Engineer: A helix-borne tyrosine marks the site on our target, a nuclease from Cyanophyceae. The binder is a nanobody.

Target sequence: MLLTACQSMVPSQGLTVAVKGIMSGREFEVEGTTAAPDVTERIRLEGIDVPDVRQQPWGEAAKAQLEQQLRNQTVLLETDAEPRDAIGRRLAYVWQNGVLLNEMMVAKGYAIVTPHLPNSKYDQRLLHAQEYARVLGLGVWNPAQPLRVSPAEFRSQRRQERVGRGE

Starting nanobody: QVQLQESGGGLVQPGGSLRLSCAASGSGFTIDIMGWYRQAPGKQRELVAAIKSDGKTGYADSVKGRFTISRDNAKNTVYLQMNSLKPEDTAVYYCTALLSDRFPTYWGQGTQVTVSS

The two are predicted to dock like this:
Amino acid sequence: MLLTACQSMVPSQGLTVAVKGIMSGREFEVEGTTAAPDVTERIRLEGIDVPDVRQQPWGEAAKAQLEQQLRNQTVLLETDAEPRDAIGRRLAYVWQNGVLLNEMMVAKGYAIVTPHLPNSKYDQRLLHAQEYARVLGLGVWNPAQPLRVSPAEFRSQRRQERVGRGE
Amino acid sequence: QVQLQESGGGLVQPGGSLRLSCAASGSGFTIDIMGWYRQAPGKQRELVAAIKSDGKTGYADSVKGRFTISRDNAKNTVYLQMNSLKPEDTAVYYCTALLSDRFPTYWGQGTQVTVSS
Repeated sequence: MLLTACQSMVPSQGLTVAVKGIMSGREFEVEGTTAAPDVTERIRLEGIDVPDVRQQPWGEAAKAQLEQQLRNQTVLLETDAEPRDAIGRRLAYVWQNGVLLNEMMVAKGYAIVTPHLPNSKYDQRLLHAQEYARVLGLGVWNPAQPLRVSPAEFRSQRRQERVGRGE
Repeated sequence: QVQLQESGGGLVQPGGSLRLSCAASGSGFTIDIMGWYRQAPGKQRELVAAIKSDGKTGYADSVKGRFTISRDNAKNTVYLQMNSLKPEDTAVYYCTALLSDRFPTYWGQGTQVTVSS
């Protein structure tokens, strides 16, 4: 039995938006989430984390990969049970031409899976993609260029350094 | 569009061997990664082996040393040599392919491998 329809099917509901800028390998800015034109909004790719842009070499690599995919493009945003994070960014599964970009980033080794209940719609797909990247040593899983700390730990260390310097 | 067709599954005794094959067909594609997942009844699918077009391979710990993946790029065919088979290797084995310019992963229909005395 072929499973192509389940893997490639674009969701029936969602917002089609125009990409306006890329902030990192998991965060970008769009127009078109409201009826008002020219109102922009920050989108965070749900279910994944990526190295911080200062976390070399993979942070810049992850950003570059997402930028290559999204520059001057439109995408479909799909939300899960919790549509926004604690600071108001829209959490989304991001689709382009039948491709789930959250999954693509993981499969290429630019992102790690970070389950975020209650949002779990694509967790199995994301975990399968991560096993591909891990088994083949792609991106952040490359043993010759390991990611020394998790993205979350890297951000925590930077916060502690700023607090310690009185910033 | 890519279609994947597995073959070589069957019933084998513990300690035995099987060789799985999977041929990719279609037009207008370049396959970067081919691989094998398996799913036992009541368990989640797991990737057991993968191979890139340049020959780089990777294996799950549960099969390392017993399974060998190889590919023939000219035929777009991947092989899984399974030696020293154990009852816990019983599963449906799925061929997978990842195209160099496209995502998501393509999946075959699966072939049953049963290891029992």

Analyst: That tyrosine is the target's Y132. Numbering runs sequentially along each chain, not by an antibody scheme. All structures and binding effects here are predictions, not laboratory measurements.

Engineer: Each trial makes swaps in the baseline, the best binder so far. In CDR1, I33 rests against target Y132 and L136. In CDR3, T96 hydrogen-bonds to Y132, L98 grazes it, and Y106 grazes target Q7. Should I prioritize making I33L+T96I+L98I+Y106M?

Analyst: No, predicted binding falls, and no reliable pose emerges. Isoleucine cannot make T96's hydrogen bond, which may contribute, but no swap is isolated.

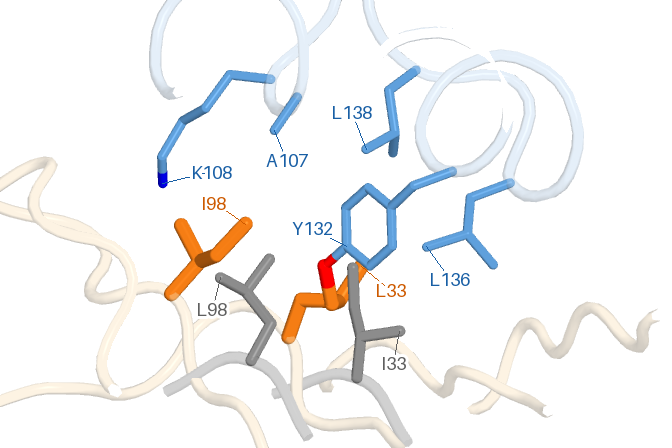
I33L and L98I near target Y132 and L136, with old side chains gray, new ones orange and target residues blue. Each close-up shows one of several predicted models, with close polar atoms joined by dashes; a bond that most other predictions lack is treated as absent in the text.

Engineer: The binder's S100, in CDR3, has no lasting contact. Should I expect S100I to leave binding intact?

Analyst: Expect a predicted change for the better, so it carries forward. I100 makes no lasting contact either, but binder Y37 and L98 now pack against target Y132, and binder P104 against target S8. The branched side chain may steady the loop.

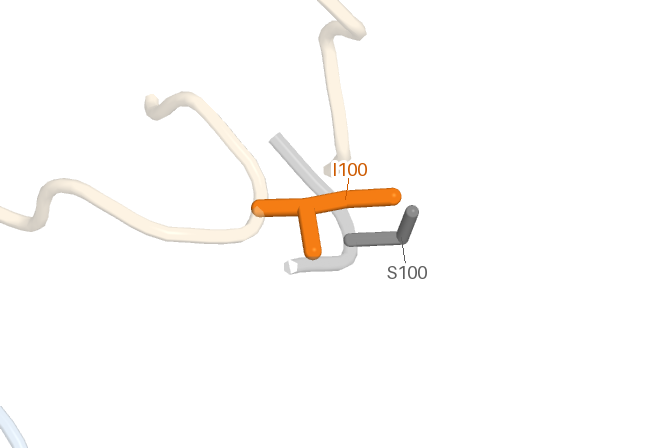
S100I, with no target residue close enough to draw.

Engineer: Binder I33 lies against target Y132 and L136, and L98 against Y132. Say whether I33D+L98F hurts or helps.

Analyst: It hurts predicted binding badly, leaving no dependable pose. Charge and bulk arrive together beside Y132, so neither can be blamed alone.

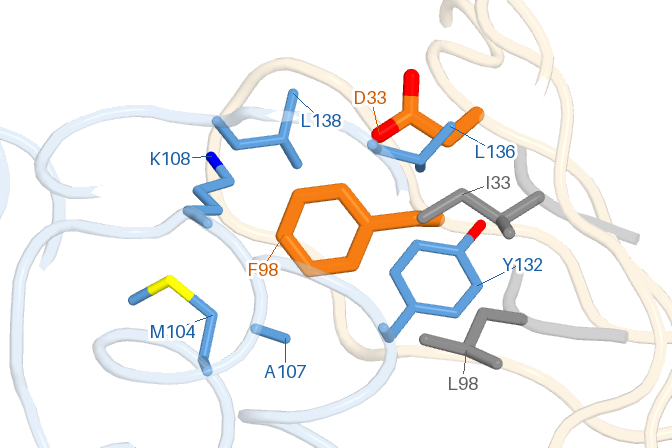
I33D and L98F near target Y132, L136 and L138.

Engineer: In CDR3, T105 only brushes target Q7 and Y132. How would T105W change engagement?

Analyst: Modelled engagement weakens. The tryptophan hydrogen-bonds to target E103 and packs against H128, A129 and Y132, but binder L98 loses Y132, and binder F103 trades target K108 for V99. The large ring probably gains contacts at its neighbours' expense.

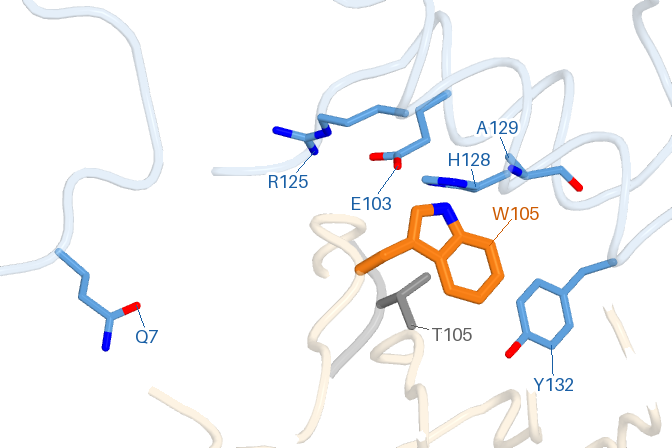
T105W among target E103, H128, A129 and Y132.

Engineer: In CDR3, F103 covers target E103, M104, A107 and K108, while P104 meets target Q7 and S8. Quick question: does F103M+P104I bind better?

Analyst: Yes, predicted binding goes up, making this the baseline. M103 lies across target V99, E103, M104 and A107, while I104 has no persistent contact. Flexible methionine may fit that helix face better, though removing proline could also matter.

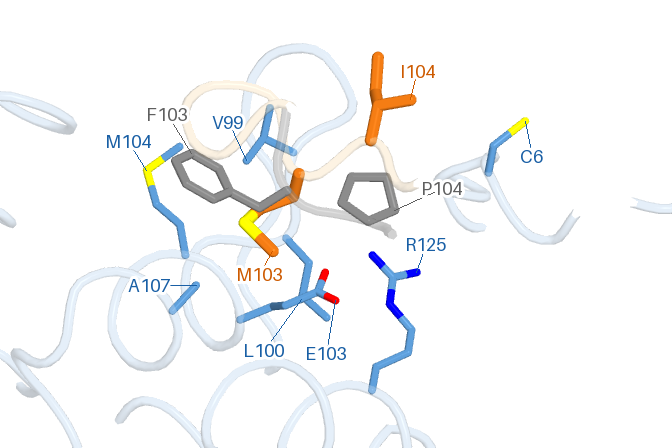
F103M and P104I near target V99, E103, M104 and A107.

Engineer: Binder D32 in CDR1 and L99 in CDR3 hold no contacts, T57 in CDR2 skims target L136, and L98 packs against Y132. Should I prioritize D32L+T57A+L98F+L99N?

Analyst: Yes, computed binding rises, and all four carry forward. F98 keeps Y132, A57 still skims L136, and the other two remain out of contact. These contacts don't explain the gain.

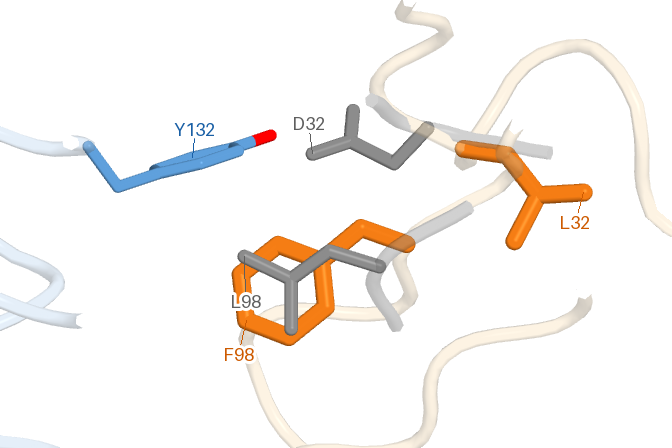
L98F and D32L, with target Y132.

Engineer: Binder F98 sits against target Y132. Should I expect the reversal, F98L, to change binding?

Analyst: Expect it to stay about intact, so the baseline stands. Leucine also packs against Y132, joined by binder A50. The ring therefore seems unlikely to account for the previous gain.

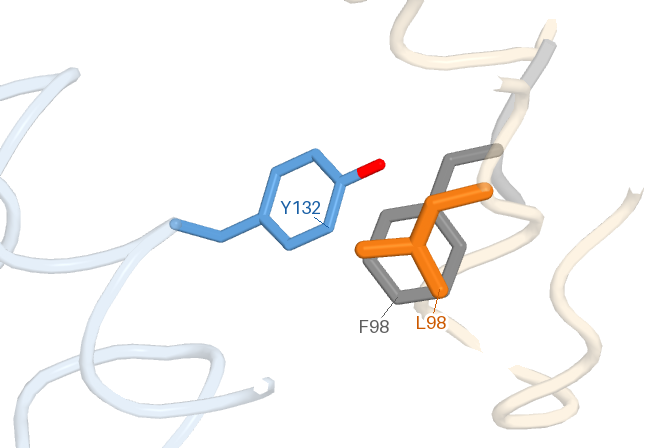
F98L beside target Y132.

Engineer: In CDR2, K52 grazes target L136 and L138, while CDR3's M103 covers target V99, E103, M104 and A107. Say whether K52E+M103S hurts or helps.

Analyst: It hurts, by the prediction. E52 packs against L136, and S103 hydrogen-bonds to target E103 and the backbones of L100 and R125. But the pose shifts: binder I33 loses L136, and binder D101 loses its salt bridge to target K108. The new hydrogen bonds may not repay the lost packing, though the charge reversal could contribute.

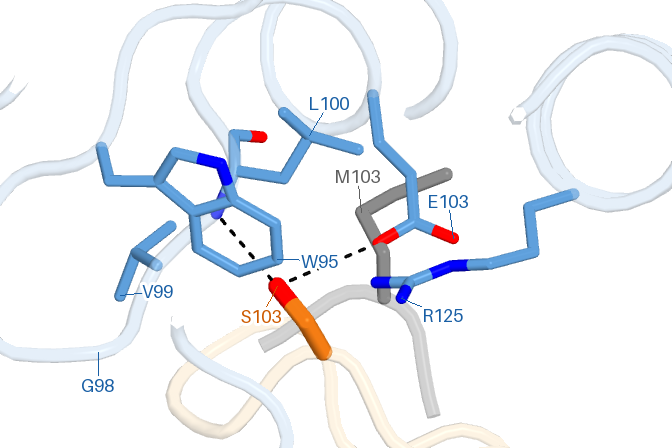
M103S near target L100, E103 and R125, with the old binder laid onto the new pose.

Engineer: Around CDR2, A50 packs against target L136, K56 brushes it, and Y59 brushes V135. Binder I100 now rests on target A107 and K108. How would A50I+K56I+Y59V+I100Y change engagement?

Analyst: Predicted engagement weakens sharply, with no trustworthy pose. Larger side chains at binder positions 50 and 100 might crowd the interface, but the four swaps can't be separated.

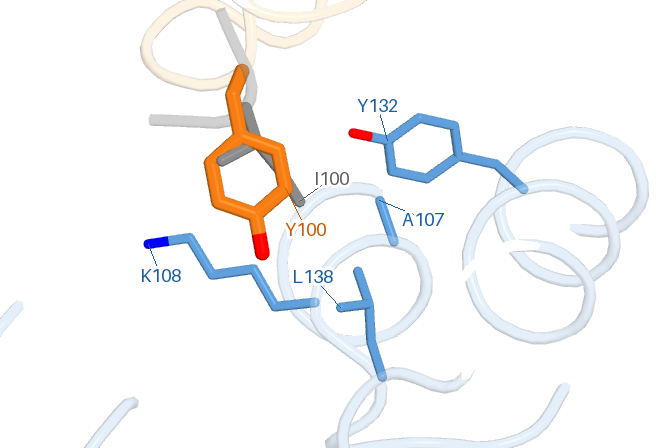
I100Y near target A107, K108, Y132 and L138.

Engineer: Binder A50 lies against target L136, and K52 skims L136 and L138. Quick question: does A50D+K52D bind better?

Analyst: No, it is predicted to bind far worse, without a credible pose. Two carboxylates beside those leucines would probably shed water with no charged partner to compensate.

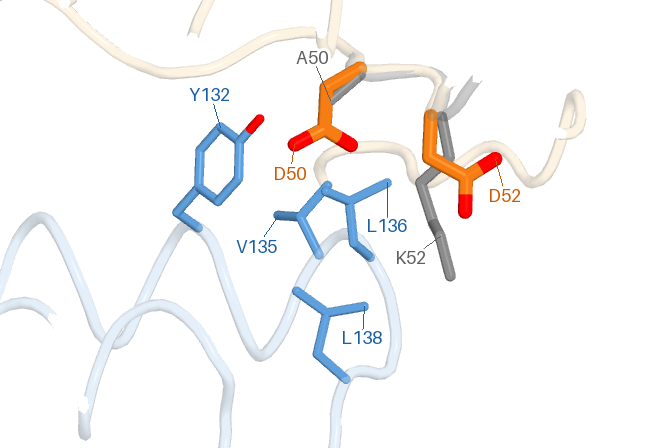
A50D and K52D near target V135, L136 and L138, with the variant laid onto the earlier design's pose.

Engineer: Back to binder F98, packed against target Y132. Should I prioritize F98M?

Analyst: There's no particular reason to; predicted binding is essentially unchanged, and F98 stays. Methionine keeps the contact, suggesting that several nonpolar shapes serve here.

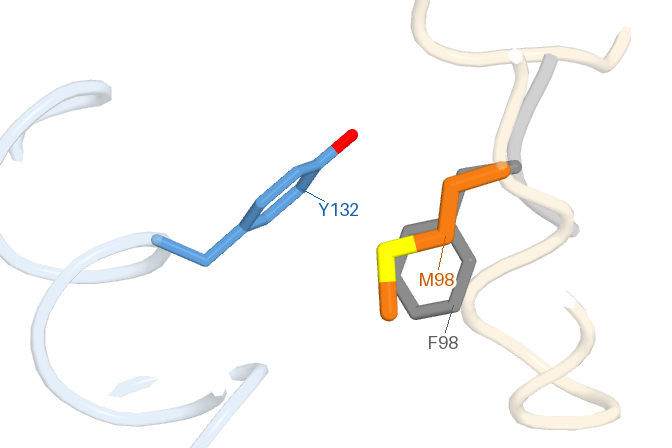
F98M beside target Y132.

Engineer: Binder K56 grazes target L136, and I100 lies on target A107 and K108. Should I expect K56G+I100L to leave binding intact?

Analyst: Expect a change for the worse in modelled binding. Both positions keep those contacts, but the pose moves. Binder Y37 gains a hydrogen bond to target E131, while D101's salt bridge disappears. Glycine's freedom or leucine's different branching may unsettle the loops.

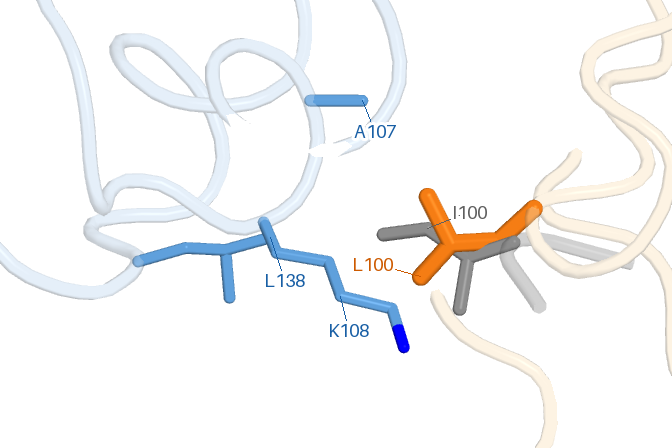
I100L near target A107, K108 and L138.

Engineer: Binder I33 contacts target Y132 and L136, while T105 now has no regular partner. Say whether I33D+T105S hurts or helps.

Analyst: It helps predicted binding and becomes the baseline. D33 hydrogen-bonds to Y132 and packs against it, while S105 skims target A5 and C6. The pose shifts, adding hydrogen bonds from the backbone of framework L47 to target E131, and from binder K56 to L136's backbone. D33 and F98 fared badly together earlier, so their value apparently depends on the surrounding residues.

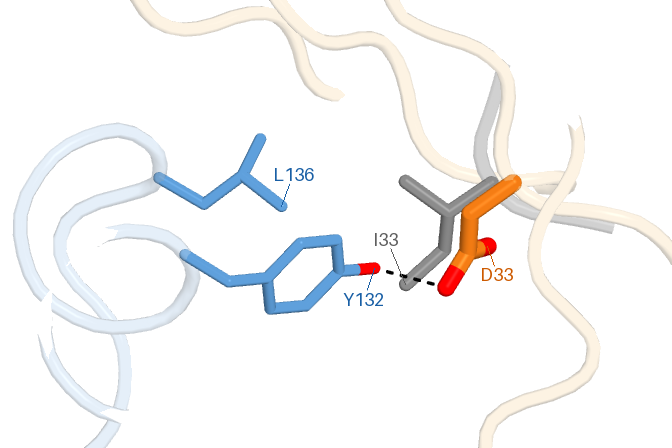
I33D near target Y132 and L136.

Engineer: Binder D33 hydrogen-bonds to target Y132. In CDR2, A57 brushes target L136, and G58 brushes V135 and L136. Binder Y106 has no stable contact. How would D33E+A57I+G58N+Y106M change engagement?

Analyst: It greatly weakens computed engagement. The binder adopts a different pose in which none of the four holds a contact. Glutamate may be too long for the tyrosine bond, or the added CDR2 bulk may interfere.

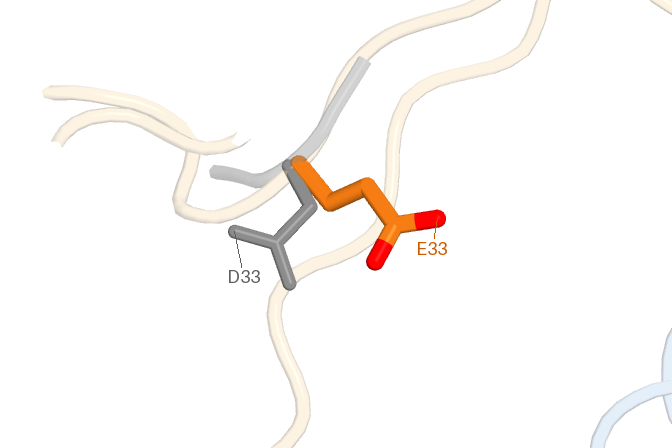
D33E, with the old binder laid onto the new pose and no target residue close enough to draw.

Engineer: In CDR3, D101 forms a salt bridge with target K108. Quick question: does D101N bind better?

Analyst: No, predicted binding stays about the same, and D101 remains. Asparagine hydrogen-bonds to K108, and binder Y59 gains a backbone hydrogen bond with target V135. A neutral polar partner seems sufficient for that lysine.

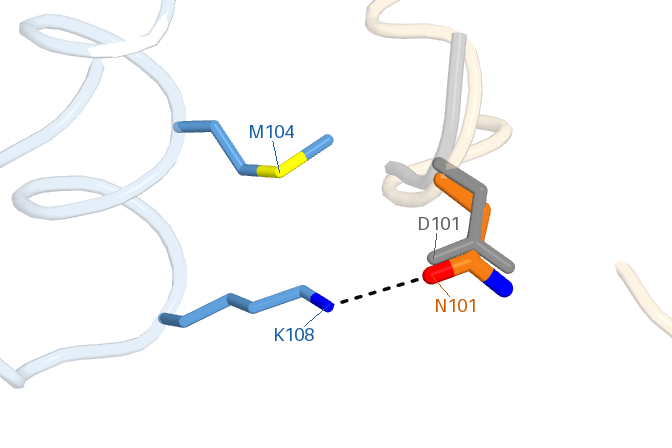
D101N near target M104 and K108.

Engineer: Binder K52 packs against target L136, F98 against Y132, and D101 pairs with K108, while Y106 has no regular contact. Should I prioritize K52F+F98I+D101N+Y106S?

Analyst: No, predicted binding falls steeply, and no convincing pose remains. D101N was tolerated alone, so suspicion falls on the other swaps or the combination.

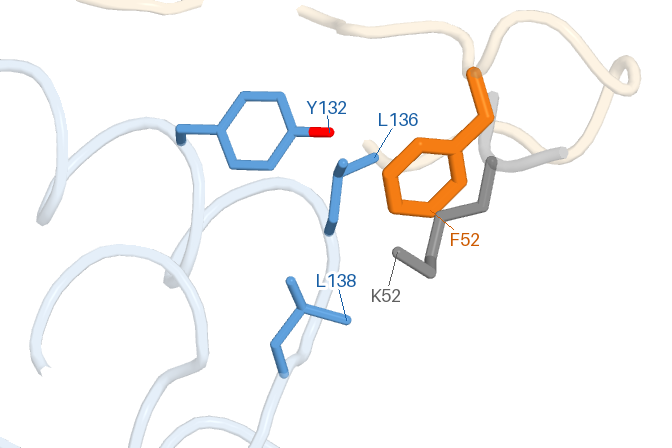
K52F near target Y132, L136 and L138.

Engineer: Which design comes out best overall?

Analyst: The baseline reached with I33D+T105S, which also carries D32L+T57A+L98F+L99N+S100I+F103M+P104I. It is predicted to bind far better than the start, with a confidently modelled interface.

Final nanobody: QVQLQESGGGLVQPGGSLRLSCAASGSGFTILDMGWYRQAPGKQRELVAAIKSDGKAGYADSVKGRFTISRDNAKNTVYLQMNSLKPEDTAVYYCTAFNIDRMISYWGQGTQVTVSS

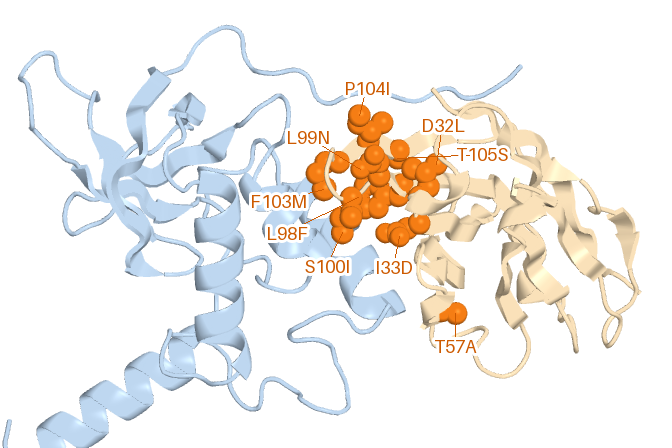
The final complex, with the target pale blue, the binder pale orange and side chains that differ from the start as orange spheres.

Engineer: What does this target want from a binder?

Analyst: The predictions favor covering two helical patches. At the first, target Y132 takes nonpolar packing from binder position 98, whether phenylalanine, leucine or methionine, and a hydrogen bond from D33 in the final context. Binder L47 covers target E131, Y132 and V135, while small A50 and long K52 pack against L136, and K56 bonds to its backbone.

At the second, they favor nonpolar I100 and M103 in the binder, spanning target M104, A107 and their neighbours, with aspartate or asparagine at 101 facing target K108. Binder R102 adds a hydrogen bond to the backbone of target N97.

They disfavor tryptophan at binder position 105 and paired aspartates at 50 and 52. More tentatively, since these swaps came in groups, avoid serine at 103 and extra bulk at 50, 57 and 58. New contacts seem worthwhile only when the rest of the interface holds.